# Shaping a nanobody against an RNase H type-1 domain

The starting design was a nanobody that lay across a helix and neighbouring strands of its target, an RNase H type-1 domain-containing protein from Cellvibrionales. All structures were generated computationally, and effects on binding were predicted from them rather than measured.

Target sequence: MPKLDHEPLCLITSGCLQKQLSAGFLKNLGAWSYLVDHVQEQKHSSGTSFNTSSDEMALTAVVRGLEEVEIPSNIEVTVTNEFLMNGATLWLYAWKKNNWKTFTGQEIENKKLWQELEKRIDFHTKVTWKLASTTKLRPEINFVDKLCQLEIAAVISGL

Starting nanobody: QVQLQESGGGLVQAGGSLRLSCAVSGIMSRRAFLYWYRQAPGKQRELVAIITFQKLTRYADSAKGRFTISRDNTKNTVYLQMDNLKPEDTAVYYCNAFTSIGDYWGQGTQVTVSS

Modelled complex:
């Protein structure tokens, strides 16, 4: 029985920012990670960026995770970042209609990433969103958080 | 309830090998993630390796190329094969299972690498 036809793919994401260390080089070091979790297989990836924000990393994780799924699918995306949740579920359509500007006329932050997210949402059959619970143990979130931590640690140790 | 017991630690000369075992008792779900951590004297506990139920793995940079995590589902056991050991690998090694119902830790096994 092909369970894949009846269950959504789960995309679990994390974005994090290195706490400030000594002044200088490591300010604004961030990491992103994701897990694509399906009944028969899992895939994960992670990466880092300098001069970034936790919102940018969270958004990068989702965009890269949706890109990992190359066949139009039903996808449930779990995020830990509330701004990303609100952007994806409440604001994205209005930003597109307003030429990707805030109501004060300024370009939205991370415009290219939001445009790419909208493209990936349109590519898939259905994308639904879940903000991770703060009151339950979350093994998949713990996993993607650890991926982010390993990425940041590798950069720090190479300095 | 899940219980973890590490074994296989000991004293080994630099360049040598050890295989750590983590016996897992209790019911593990497909969502359980298993980790090896270590803690050297005077240092914070650090993550060494991760394995999923479907046997995907991830390693800390300090372990890449030298350590291999694996699991035997028939024995309900997770292993850490450690090759080309260095004095800086000296630590207590801990097995960890993070599940939806609990964050379970073993008692640890000492690994000592002499120069």

Numbering is sequential along each chain and follows no antibody scheme. On the helix, the binder's Phe33 and Ile50 rested against target Phe143, while framework Leu47 covered target Lys146 and Leu150. CDR2 reached over to target Gln42 and His44 on a strand, and CDR3 sat by target Leu137 and Pro139, near the start of the helix.

## Candidate 1: Tyr35Pro

Tyr35Pro in CDR1 was predicted to weaken binding greatly. The tyrosine had hydrogen-bonded to target Asn142 and leaned on target Lys146; with proline, the nanobody could not be placed reliably. Proline restricts the backbone and lacks an amide hydrogen, so it may have disturbed the local fold.

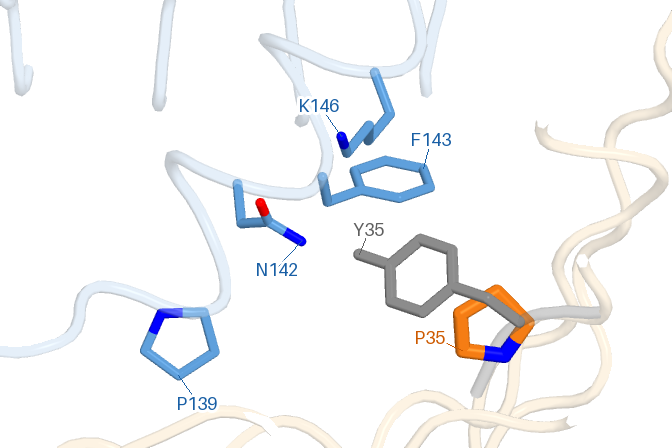
Tyr35Pro overlaid on the earlier pose, with the old side chain gray, the new one orange, and target Pro139, Asn142, Phe143 and Lys146 blue. Each close-up shows one of several predicted models, with close polar atoms joined by dashes; some don't hold up in repeat predictions, and the text doesn't count them.

## Candidate 2: Arg31Gly

The predicted effect of Arg31Gly, also in CDR1, was strongly negative. The arginine had formed a salt bridge with target Glu140, and no convincing complex emerged with glycine. Removing a positive charge beside an acidic surface, and perhaps loosening the loop, could account for this.

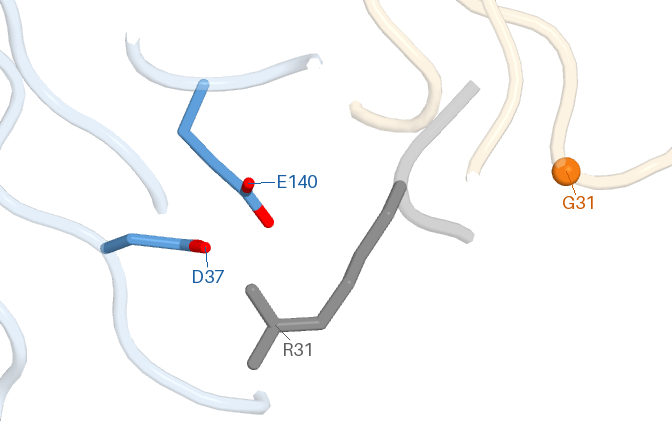
Arg31Gly overlaid on the earlier pose, beside target Asp37 and Glu140.

## Candidate 3: Arg31Glu

With Arg31Glu, predicted affinity decreased sharply. The binding orientation was again uncertain, but in the original arrangement the new carboxylate would have faced target Asp37 and Glu140, making repulsion a likely cause.

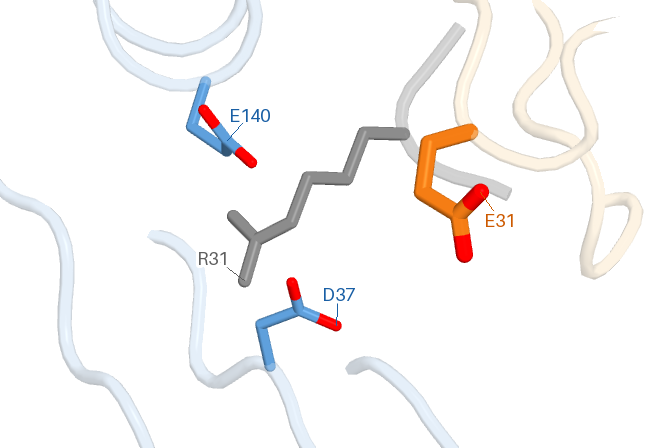
Arg31Glu superimposed on the earlier pose, with target Asp37 and Glu140.

## Candidate 4: Arg30Phe/Arg58Tyr

Arg30Phe/Arg58Tyr was expected to hurt badly. Arg30 in CDR1 had made no lasting contact, whereas Arg58 in CDR2 had lain along target His44, Leu147 and Leu150 and paired with target Glu151. Tyrosine cannot replace that salt bridge, but with two changes and no dependable complex, neither could be singled out.

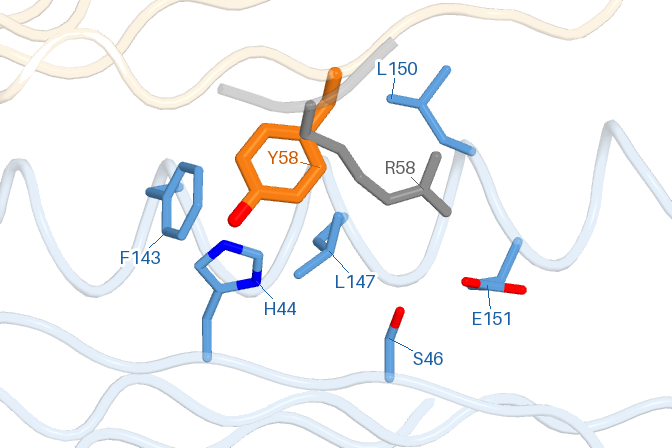
Arg58Tyr among target His44, Ser46, Phe143, Leu147, Leu150 and Glu151.

## Candidate 5: Phe98Gly

In CDR3, Phe98Gly was predicted to be deleterious. The ring had covered target Leu137, Pro139 and Asn142, of which glycine only grazed the proline. The binder's Tyr35 also lost its hydrogen bond, and its Arg58 and Ser100 lost some packing. New polar links to target Asp37 and Lys146 apparently did not make up for having no side chain here.

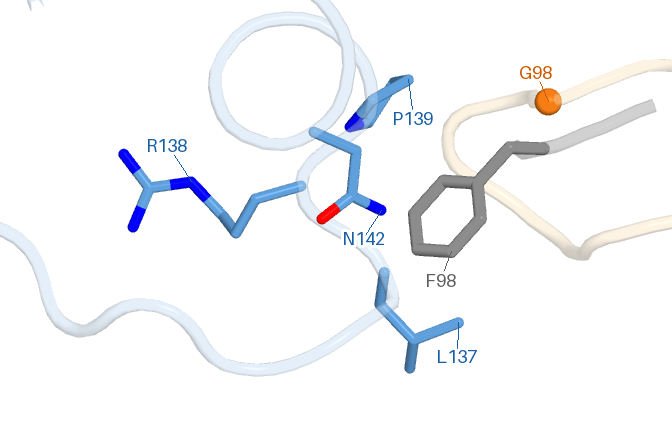
Phe98Gly beside target Leu137, Arg138, Pro139 and Asn142.

## Candidate 6: Gln54Lys

Gln54Lys in CDR2 was predicted to strengthen binding, and it was carried forward. Glutamine had simply rested on target Gln42. Lysine kept that contact, added a salt bridge to target Asp37 and hydrogen-bonded to the backbone of target Val39. Its long reach and positive tip seemed well suited to these oxygens. Elsewhere, the binder's Tyr37 gained a hydrogen bond to target Lys146, while its Arg31 let go of target Glu140.

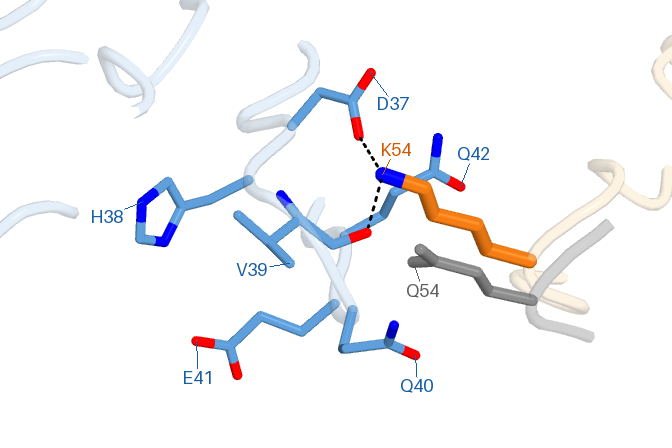
Gln54Lys with the target stretch from Asp37 to Gln42.

## Candidate 7: Tyr35Phe

Against the best design so far, now carrying Lys54, Tyr35Phe decreased predicted affinity. Without its hydroxyl, the ring lost the hydrogen bond to target Asn142 and only skimmed that residue and target Lys146. The binder's Arg31 gained salt bridges to target Asp37 and Glu140, evidently too little to compensate. A bulky ring between such polar neighbours probably benefits from a polar tip.

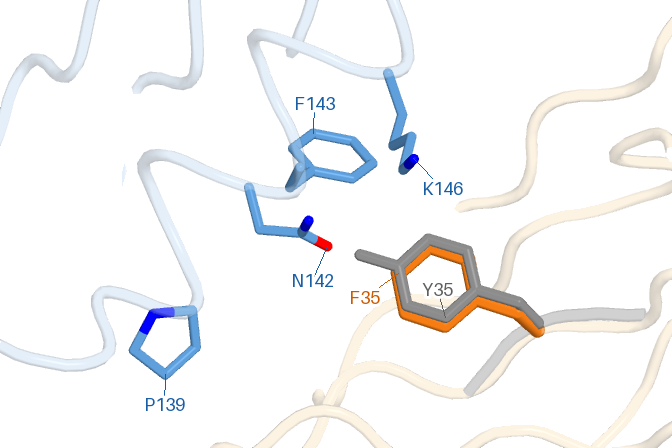
Tyr35Phe facing target Pro139, Asn142, Phe143 and Lys146.

## Candidate 8: Phe98Asn

Phe98Asn was expected to help, and it joined Lys54 in the best design so far. Asparagine stayed against target Asn142 but gave up the ring's packing with target Leu137 and Pro139, so the contacts did not explain the gain. Perhaps a small amide suited this polar neighbour without making the backbone as flexible as glycine would.

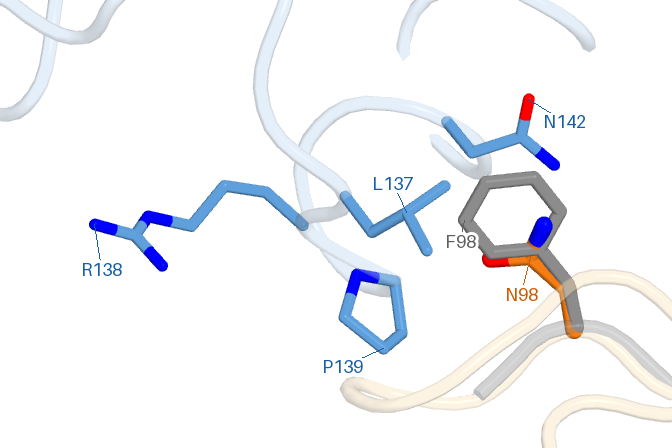
Phe98Asn next to target Leu137, Arg138, Pro139 and Asn142.

## Candidate 9: Ile50Glu

Ile50Glu in CDR2 was predicted to be highly deleterious. Isoleucine had pressed against target Phe143, and the glutamate variant found no well-defined placement. Burying a carboxylate against an aromatic ring would probably strip away its water with little in return.

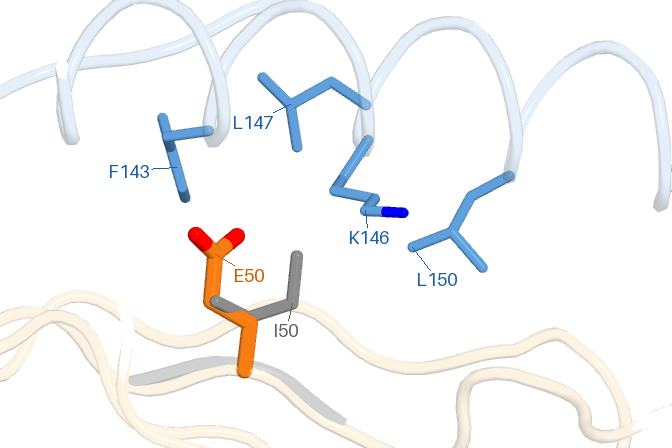
Ile50Glu overlaid on the earlier pose, near target Phe143, Lys146, Leu147 and Leu150.

## Candidate 10: Asn98Leu/Thr99Tyr

The CDR3 pair Asn98Leu/Thr99Tyr had a large negative predicted effect. Asn98 had contacted target Asn142, and Thr99 had just brushed target Leu137 and Pro139. No trustworthy complex was obtained, leaving open whether the lost amide, the added bulk or both were responsible.

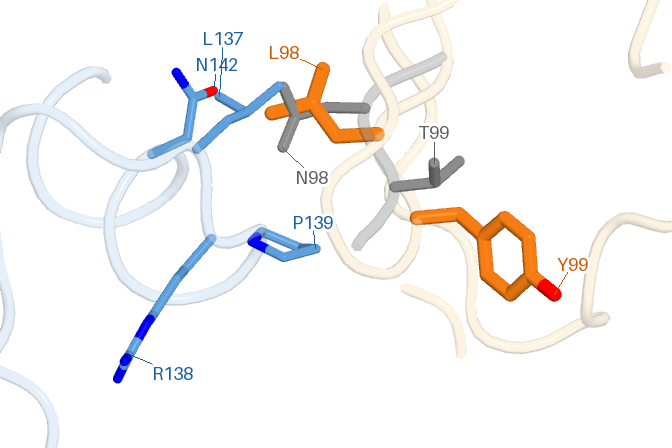
Asn98Leu/Thr99Tyr alongside target Leu137, Arg138, Pro139 and Asn142.

## Candidate 11: Tyr35Ser/Ile101Arg

Tyr35Ser/Ile101Arg was predicted to be roughly neutral and was not kept. Serine lost the tyrosine's contacts with target Asn142 and Lys146. In CDR3, Ile101 had lightly touched target Leu137, and arginine found no regular partner. Meanwhile the binder's Phe33, Ile50 and Leu56 picked up packing along the helix, which may have offset the losses. The tyrosine thus appeared replaceable, at least in this combination.

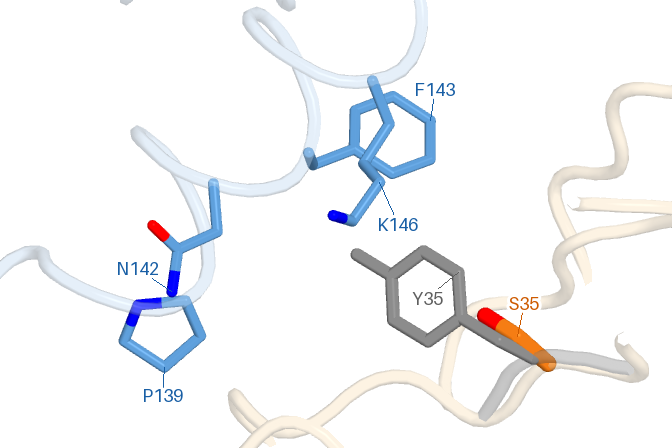
Tyr35Ser with target Pro139, Asn142, Phe143 and Lys146.

## Candidate 12: Tyr59Phe

Predicted affinity was essentially unchanged by Tyr59Phe in CDR2, so the tyrosine stayed. Either ring made only glancing contact with target Leu150, suggesting that the hydroxyl contributed little.

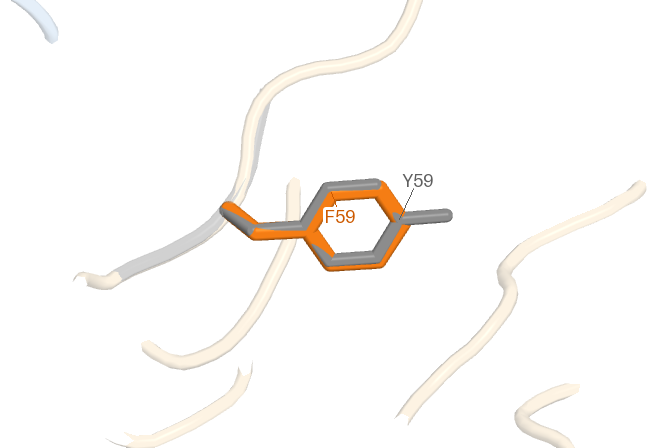
Tyr59Phe, with no target residue near enough to be drawn.

## Candidate 13: Leu56Val/Thr99Ser

Leu56Val/Thr99Ser was predicted to be beneficial, and both changes were retained. In CDR2, leucine had spread over target Gln42, Lys43 and His44, whereas valine touched only the glutamine. In CDR3, serine remained as marginal to target Leu137 and Pro139 as threonine had been. The binder's Arg31, however, gained salt bridges to target Asp37 and Glu140. Smaller side chains may have let the nanobody settle differently, though neither change was tested alone.

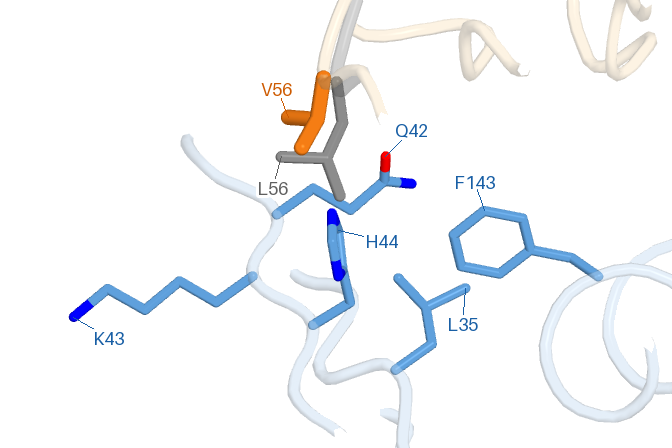
Leu56Val among target Leu35, Gln42, Lys43, His44 and Phe143.

## Candidate 14: Arg31Gly/Asp103Glu

Arg31Gly/Asp103Glu was predicted to weaken binding severely. Glycine gave up the salt bridges to target Asp37 and Glu140, and the binder's Phe33 came away from target Leu35. At position 103 in CDR3, either acid scarcely reached target Leu137. Arg31Gly was the likelier cause, given its effect alone on the starting design.

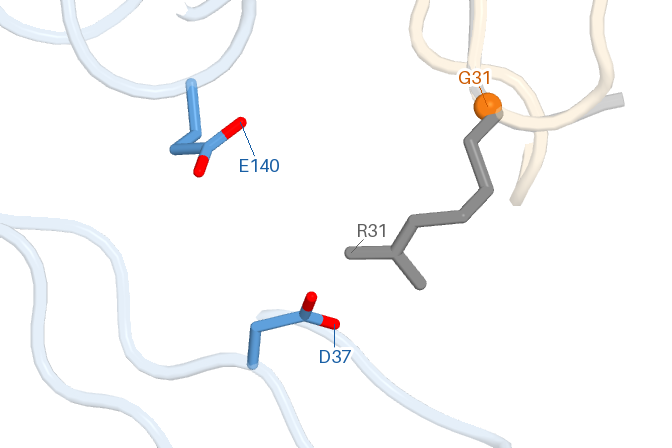
Arg31Gly opposite target Asp37 and Glu140.

## Candidate 15: Thr52Gln/Val56Thr

For Thr52Gln/Val56Thr, both in CDR2, predicted affinity decreased steeply. Gln52 preserved a hydrogen bond to target Gln42 but lost threonine's packing against that residue and target Phe143. Thr56 contacted target His44 instead of Gln42. The binder's Thr57 lost its backbone hydrogen bond to that histidine, and its Arg58 and Phe33 lost some packing. Together, the changes seemed to spoil the close fit against the strands.

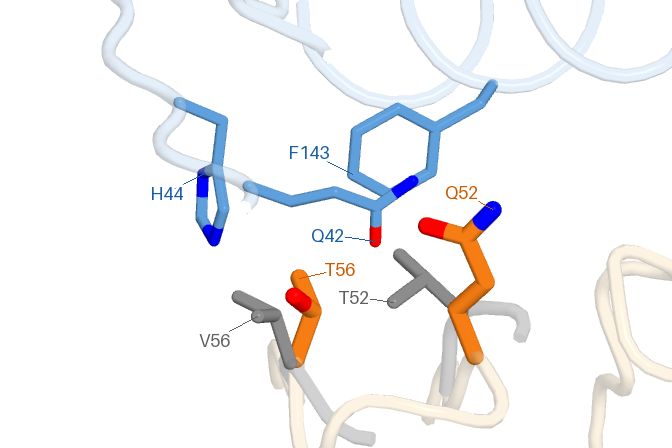
Thr52Gln/Val56Thr against target Gln42, His44 and Phe143.

## The final design

The best design overall was candidate 13, carrying Gln54Lys/Leu56Val/Phe98Asn/Thr99Ser. It was predicted to bind far better than the start, and its interface was modelled with confidence.

Final nanobody: QVQLQESGGGLVQAGGSLRLSCAVSGIMSRRAFLYWYRQAPGKQRELVAIITFKKVTRYADSAKGRFTISRDNTKNTVYLQMDNLKPEDTAVYYCNANSSIGDYWGQGTQVTVSS

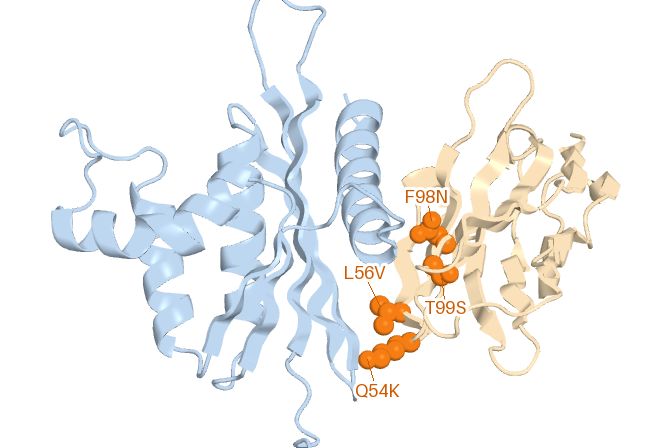
The final complex, with the target pale blue, the binder pale orange and side chains that differ from the start as orange spheres.

## What this target wants from a binder

The predictions favored positive side chains facing the target's acids: binder Arg31 at target Asp37 and Glu140, Lys54 at target Asp37, and probably Arg58 at target Glu151. They also favored hydrophobic cover on the helix, where binder Phe33 and Ile50 met target Phe143 and Leu47 met target Lys146 and Leu150, although of these only Ile50 was varied.

Along the strands, the preferred binder had compact Thr52 and Val56 against target Gln42, and a backbone hydrogen bond between its Thr57 and target His44. Near target Asn142, the predictions favored asparagine over phenylalanine or glycine at binder position 98, and tyrosine over phenylalanine at 35. They argued against glycine or glutamate at binder position 31, proline at 35 and glutamate at 50. Larger residues at 52 and 99 also looked unfavorable, but were tried only alongside other changes.